Biochemist: The target is the Death-on-curing protein from Bifidobacterium dolichotidis.

Target sequence: MIRVNYEEVLHIHDELIRRFGGSFGLRSESSLRAAVDQPYLSFEGKDLYPSIIDKAACLGFGIIQSHAFVDGNKRTGGMCAMMLLSINGISFSPDDQEWRDVLLLVASNKMNRDEFNKWLHAAVE

Starting binder sequence: MKKLEKLIKKLRKRVKKLAIEAFKLFKDDIGDAEDEDGKPTPKAMEEFLEIAESLLDAIIKRLKKEAKQ

The predicted pose of the binder on its target:
Amino acid sequence: MIRVNYEEVLHIHDELIRRFGGSFGLRSESSLRAAVDQPYLSFEGKDLYPSIIDKAACLGFGIIQSHAFVDGNKRTGGMCAMMLLSINGISFSPDDQEWRDVLLLVASNKMNRDEFNKWLHAAVE
Amino acid sequence: MKKLEKLIKKLRKRVKKLAIEAFKLFKDDIGDAEDEDGKPTPKAMEEFLEIAESLLDAIIKRLKKEAKQ
């Protein structure tokens, strides 16, 4: 599988701020690195997030909830999740208002990690 | 590296679909993103394609570096 690494997430964030506005800035490198690395963690030889969809949900949720950037955490998290699905050949074409609403729910702590994971699984089906 | 070049071709095709999904996600952040039929304008589509390809180019650069190790 193809990963989205820390440097690529920074690149994505910079592009999104430059094109759609907001303030540049990274509050916490360590929080962002943790969020970006989490999808690929394993314990006793087993992936904590086994499928591509599990990894993408973990990545998107983690970036949004890290609050590592001054602005654009929601936008960056959503884009990175979509990029990870796309580069690994997973089709993702949800209802656009539903997708935007789900990202808002995650960002406002109204949708938790497991709920977002379940939504993403249903949306790629 | 024929396998890597085949993968890059697949990724280039996939990024075009990603640009469409990025348009759907961010269209309200850009003025004049939709035509009268609700489809992306050529300018909006170019913008989202540029974003998606820029990100893919960074990933491809890394994949090429890893293949040499």

The structures here are models, so every effect on binding is a prediction, not a measurement. What do L11F and E47F do to the binder?

Structural biologist: The variant ranks level with the starting design, which remains the running best. Phe11 touches the target's Ile2 and Ile87, as leucine did. Phe47, in the binder's second helix, trades a salt bridge to target Arg19 for contact with Arg19 and Phe20, possibly an even exchange.

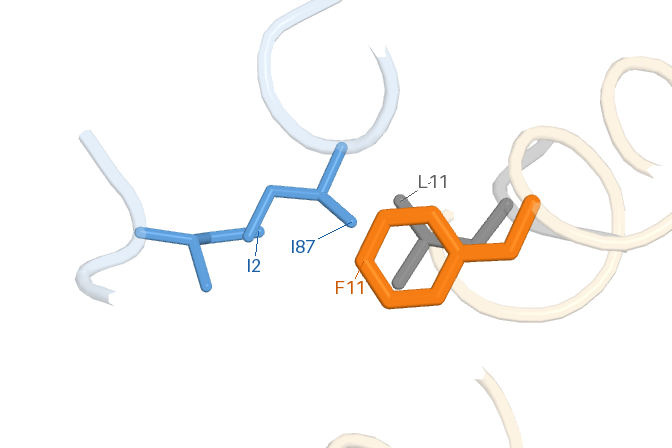
L11F beside target Ile2 and Ile87, with the old side chain gray, the new one orange and target residues blue. Each close-up shows one of several predicted models, with close polar atoms joined by dashes; the text counts only contacts that most of the models share.

Biochemist: What about K27A with L63F?

Structural biologist: That scores far below the running best. Binder Lys27 forms a salt bridge with target Asp96, despite lying near the like-charged Arg100, whereas alanine makes no lasting contact. Phe63 keeps leucine's contact with target Ile2. The missing charge pair is a plausible cause, though neither change is isolated.

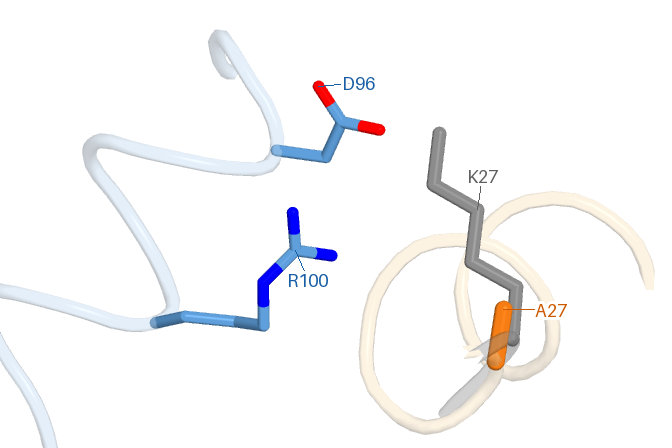
K27A with target Asp96 and Arg100.

Biochemist: How do F26I and L55V fare?

Structural biologist: They rank lower. In the binder's first helix, Phe26 lies among target Leu16, Phe20, Arg75 and Met79; isoleucine no longer reaches Leu16 or Met79. Val55 still meets the target's His11, Ile12 and Met83, so poorer filling at 26 may be the cost.

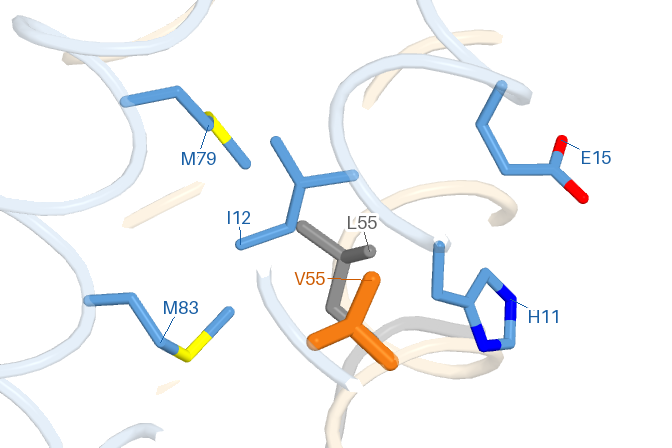
L55V with target His11, Ile12, Glu15, Met79 and Met83.

Biochemist: And L18Y together with I59R?

Structural biologist: The pair is predicted to be severely damaging. Binder Leu18 normally rests against target Met79, Met82 and Met83, and Ile59 against Glu8, Met83 and Ile87. Bulk and charge might disturb these largely nonpolar patches, but the variant's placement is too uncertain to read new contacts.

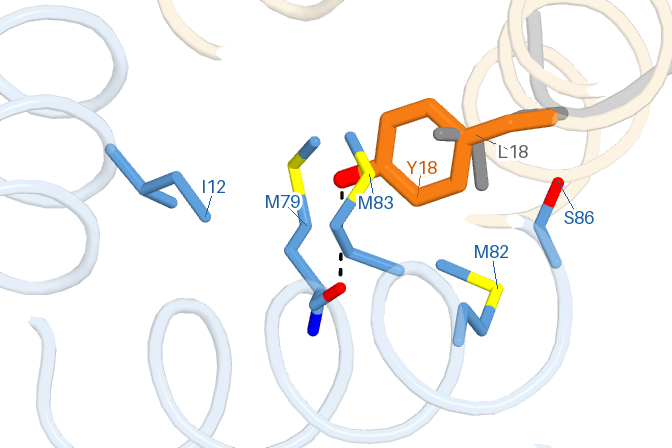
L18Y with target Ile12, Met79, Met82, Met83 and Ser86.

Biochemist: What happens with L25Y and S54T?

Structural biologist: They are expected to hurt. Binder Tyr25 keeps leucine's target neighbors, Met82, Trp99, Arg100 and Leu103, adds Arg75 and Gly78, and hydrogen-bonds to the Lys74 backbone. Thr54 exchanges a hydrogen bond with target His11 for contact with Glu15. That lost bond may matter, or tyrosine may crowd its site.

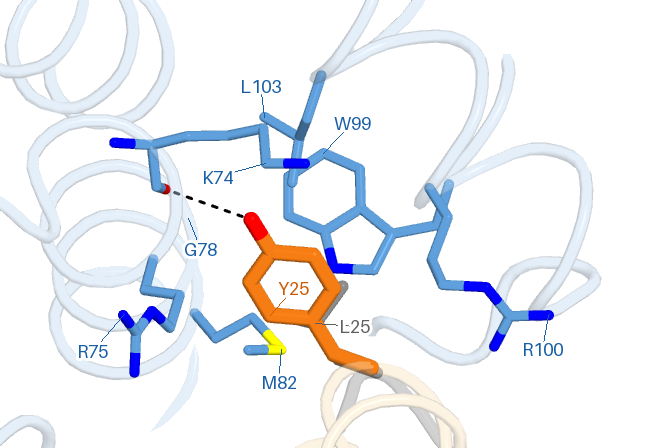
L25Y with target Lys74, Arg75, Met82, Trp99 and Leu103.

Biochemist: Where do F26H and F48Y land?

Structural biologist: Far below the running best. Binder His26 gains a hydrogen bond to the target's Arg75 backbone but loses Phe20 and Met79. Tyr48 touches target Phe20 as phenylalanine did. I suspect the more polar histidine suits this oily site poorly.

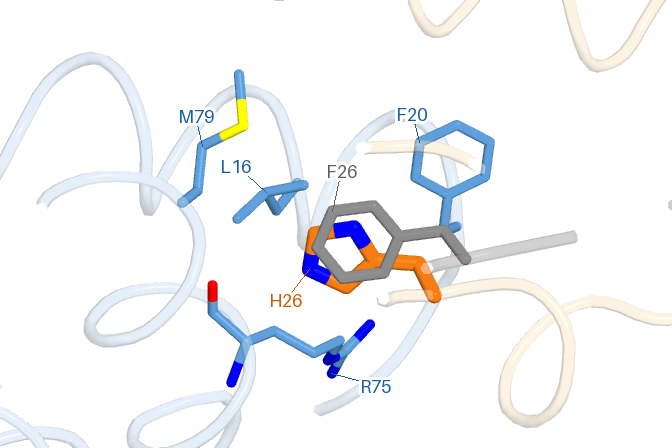
F26H with target Leu16, Phe20, Arg75 and Met79.

Biochemist: Suppose K24R accompanies F26I?

Structural biologist: The variant ranks lower. Binder Arg24 makes a salt bridge with target Asp96, giving up lysine's hydrogen bonds to Ser93 and Arg100. Ile26 again misses target Leu16 and Met79. Its recurrence casts suspicion on isoleucine, without clearing arginine.

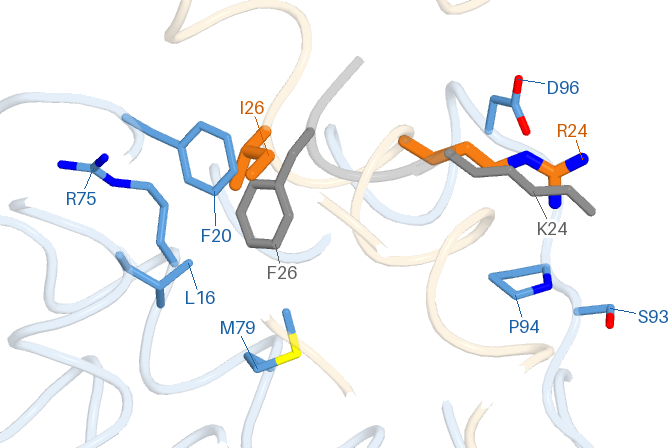
F26I and K24R with target Leu16, Phe20, Met79, Ser93 and Asp96.

Biochemist: What comes of L11K and L18D?

Structural biologist: They are expected to hurt badly. Binder Lys11 still touches target Ile2 but meets Ile87 only through a backbone hydrogen bond. Asp18 leaves the target's methionines to hydrogen-bond with Ser86 and Ser91. Both changes put charge where leucine covered nonpolar surface, and the new bonds apparently cannot compensate.

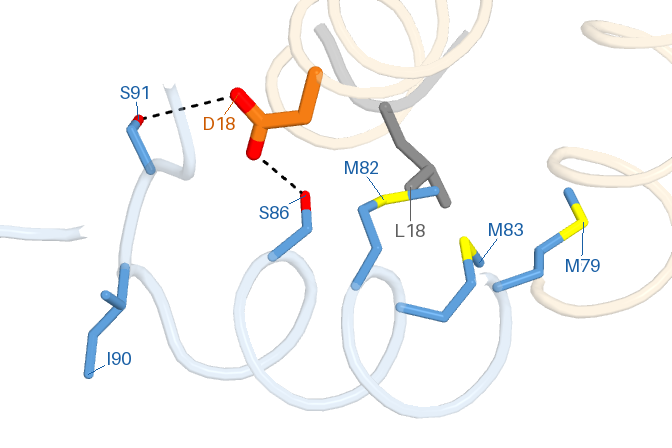
L18D with target Met79, Met82, Met83, Ser86 and Ser91.

Biochemist: How about K24R with D29Y?

Structural biologist: This scores above the starting design and becomes the running best. Here binder Arg24 retains the hydrogen bonds to target Ser93 and Arg100 while adding the Asp96 salt bridge. Tyr29 gives up aspartate's salt bridge to target Arg75 and lies against both Arg75 and Phe20. Aromatic rings pair well with such neighbors, but either change could be responsible.

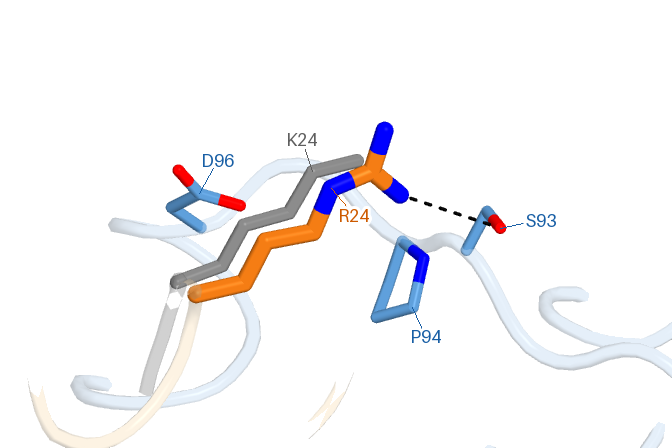
K24R with target Ser93, Pro94 and Asp96.

Biochemist: On that new background, what do L25M and F26Y do?

Structural biologist: They rank lower. Binder Met25 keeps target Gly78, Met82 and Trp99 but loses Leu103. Tyr26 preserves phenylalanine's contacts and adds a hydrogen bond to the target's Arg75 backbone. Looser packing at 25 or the cost of burying a hydroxyl could explain the drop.

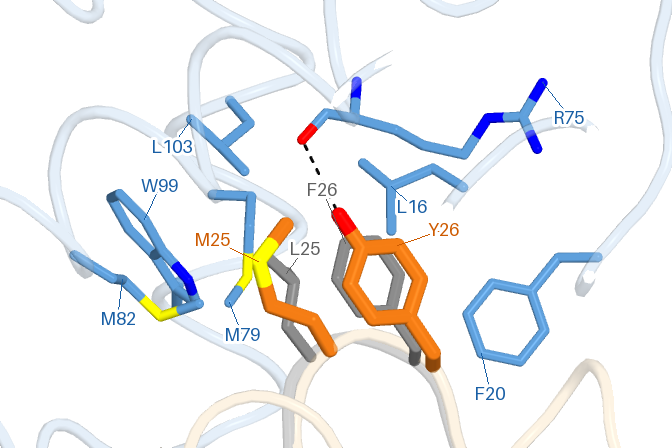
L25M and F26Y with target Phe20, Arg75, Met82, Trp99 and Leu103.

Biochemist: And A22V with I59W?

Structural biologist: That variant scores far below the running best. Binder Ala22 only grazes target Met79, while valine contacts Met79 and Met82. Trp59 keeps target Glu8 and Met83, adding Ile87 and a hydrogen bond to Glu8. These gains don't explain the result; perhaps the extra bulk shifts the helices, since binder Leu18 loses target Met79.

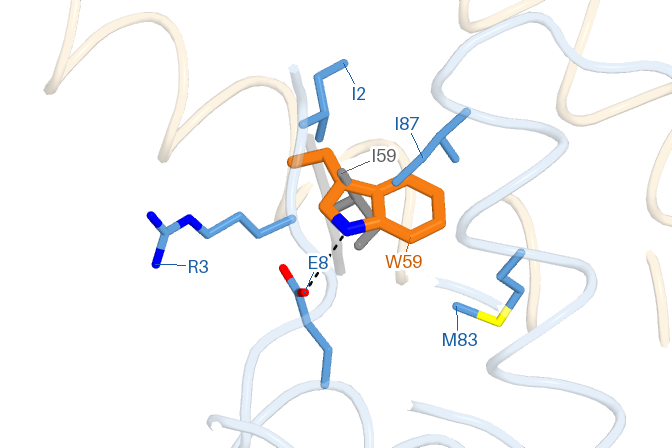
I59W with target Glu8, Met83 and Ile87.

Biochemist: What is predicted for F26I plus I30L?

Structural biologist: They rank much lower. This time binder Ile26 reaches target Leu16, Phe20 and Met79 but misses Arg75. Leu30, in the binder's loop, still touches target Phe20, while neighboring Tyr29 loses it. Isoleucine, branched close to the backbone, may fit position 26 awkwardly, though its missing contacts vary.

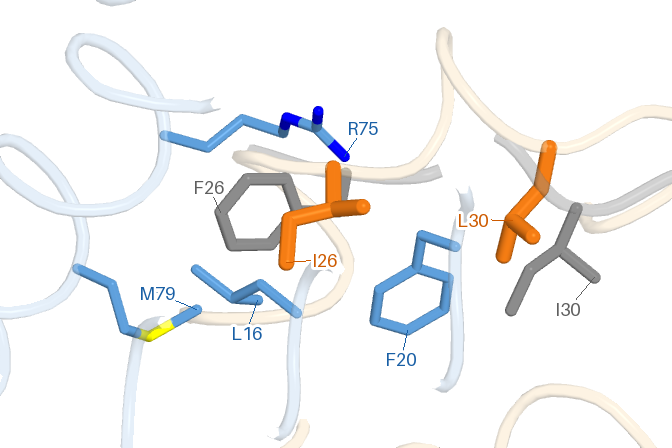
F26I and I30L with target Leu16, Phe20, Arg75 and Met79.

Biochemist: How does the binder respond to L7F and Y29H?

Structural biologist: They are predicted to be highly damaging. Binder Phe7 touches target Ile2 just as leucine did, but Leu11 loses that contact. His29 keeps target Phe20 and lets go of Arg75. Disturbance at either end of the first helix could be to blame.

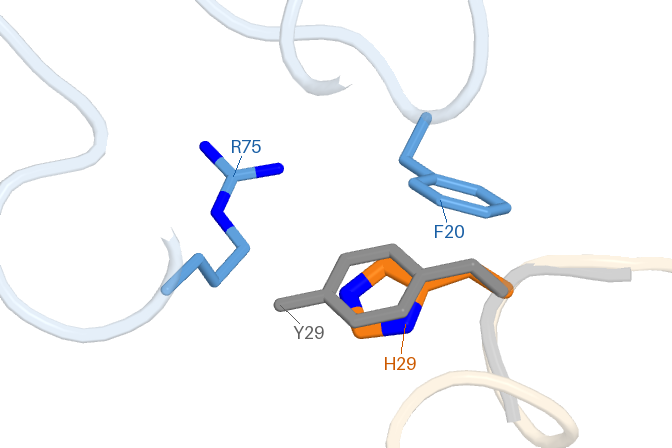
Y29H with target Phe20 and Arg75.

Biochemist: What about I51F and I59V?

Structural biologist: They are predicted to be advantageous, and the variant becomes the running best. In the binder's second helix, Ile51 touched target Arg19 and Phe20; phenylalanine also reaches Glu15, Leu16 and Met79, while binder Phe26 loses Phe20. Val59 keeps target Glu8 but drops Met83. The ring's broader coverage is the likelier benefit, although the changes come together.

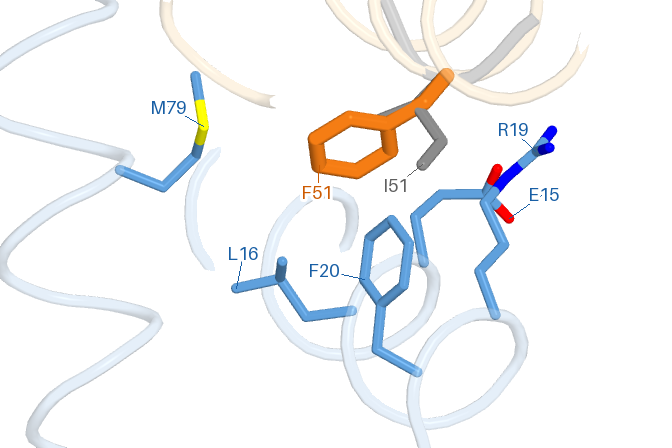
I51F with target Glu15, Leu16, Arg19, Phe20 and Met79.

Biochemist: With those in place, how do F26L and L55I compare?

Structural biologist: They score about level, so the running best stays. Binder Leu26 holds target Leu16 and Arg75, exchanging Met79 for Phe20. Ile55 retains target Ile12 and Met83 but loses Glu15 and Met79. Binder Phe51 may now cover enough of this surface to make both positions forgiving.

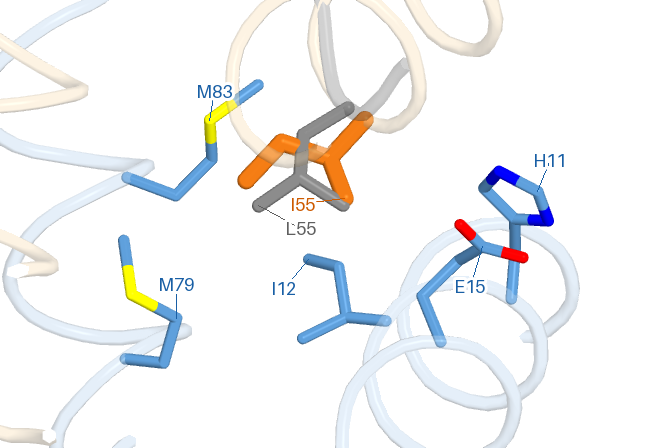
L55I with target Ile12, Glu15, Met79 and Met83.

Biochemist: And L18D combined with V59F?

Structural biologist: They are expected to hurt. Binder Asp18 again abandons target Met79 and Met83, hydrogen-bonding to Ser86 instead. Phe59 extends beyond target Glu8 to Val4, Met83 and Ile87. Uncovering the methionines probably costs something, and the larger ring may contribute.

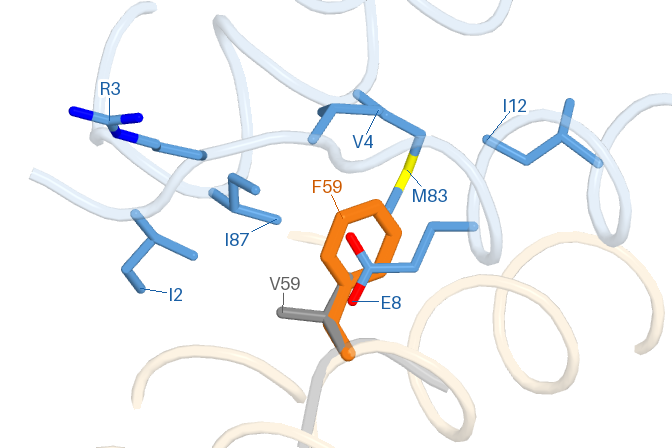
V59F with target Val4, Glu8, Met83 and Ile87.

Biochemist: What do L7Q and K17E do?

Structural biologist: They are predicted to be tolerated, without displacing the running best. Binder Gln7 still touches target Ile2, and Glu17 hydrogen-bonds to target Ser91 as lysine did. A serine hydroxyl can donate or accept, which may explain why the charge reversal matters little.

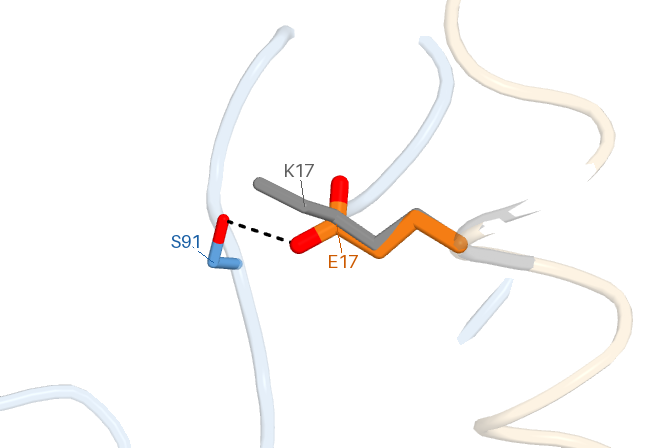
K17E with target Ser91.

Biochemist: And when K17E is paired with F26L?

Structural biologist: It ranks about even, and neither change is kept. Binder Glu17 holds target Ser91, while Leu26 again swaps Met79 for Phe20. Binder Ala22 and Leu25 pick up target Met79, perhaps compensating for the missing ring.

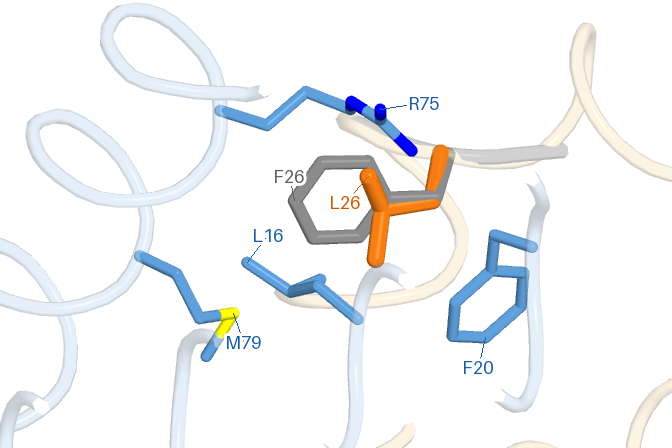
F26L with target Leu16, Phe20, Arg75 and Met79.

Biochemist: What of R24K and Y29D, which restore the starting residues?

Structural biologist: They score roughly level with the running best, which stands. Binder Lys24 touches target Asp96 without the salt bridge, while Asp29 regains its bridge to target Arg75 and loses Phe20. Those exchanges may balance, and the earlier advantage of arginine and tyrosine looks uncertain in this background.

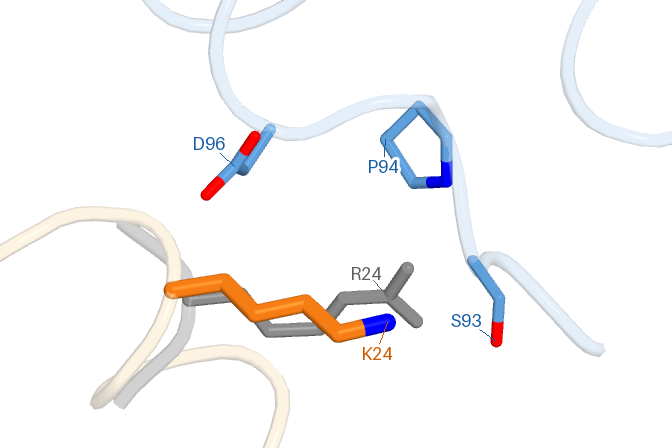
R24K with target Ser93, Pro94 and Asp96.

Biochemist: Which design is best overall?

Structural biologist: The one carrying K24R, D29Y, I51F and I59V. It ranks far higher than the start, and its interface is modeled with confidence.

Final binder sequence: MKKLEKLIKKLRKRVKKLAIEAFRLFKDYIGDAEDEDGKPTPKAMEEFLEFAESLLDAVIKRLKKEAKQ

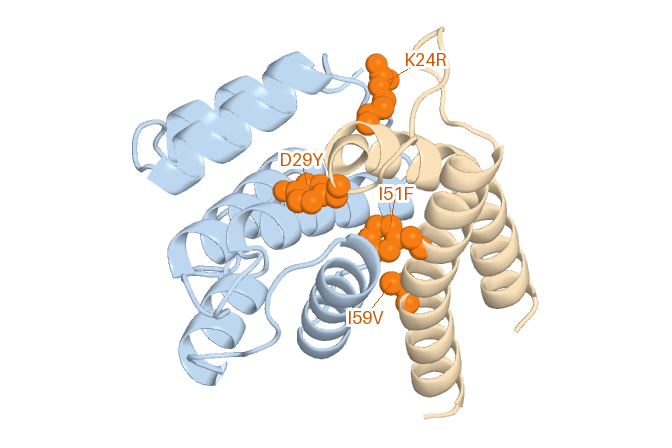
The whole final complex, with the target pale blue, the binder pale orange and side chains that differ from the start as orange spheres.

Biochemist: So what does this target want from a binder?

Structural biologist: With the caution that changes came in pairs, the predictions favor a nonpolar center. That means binder Leu18 against target Met79 and Met83, Leu25 against Met82, Trp99 and Leu103, and Phe51 across Leu16, Arg19, Phe20 and Met79. Position 26 suits phenylalanine, or leucine when Phe51 is present. Position 55 takes leucine or isoleucine against target Ile12 and Met83, and 59 a compact residue such as valine.

Around that center, the models retain salt bridges from binder Lys27 and Arg24 to target Asp96, Glu47 and Glu50 to Arg19, and Arg62 to Glu8. Binder positions 17, 24, 29 and 47 appear to allow alternatives.

The predictions argue against aspartate or tyrosine at 18, tyrosine or methionine at 25, isoleucine or polar rings at 26, alanine at 27, histidine at 29 and bulky residues at 59. Above all, they favor keeping the target's nonpolar surface covered over trading that coverage for hydrogen bonds.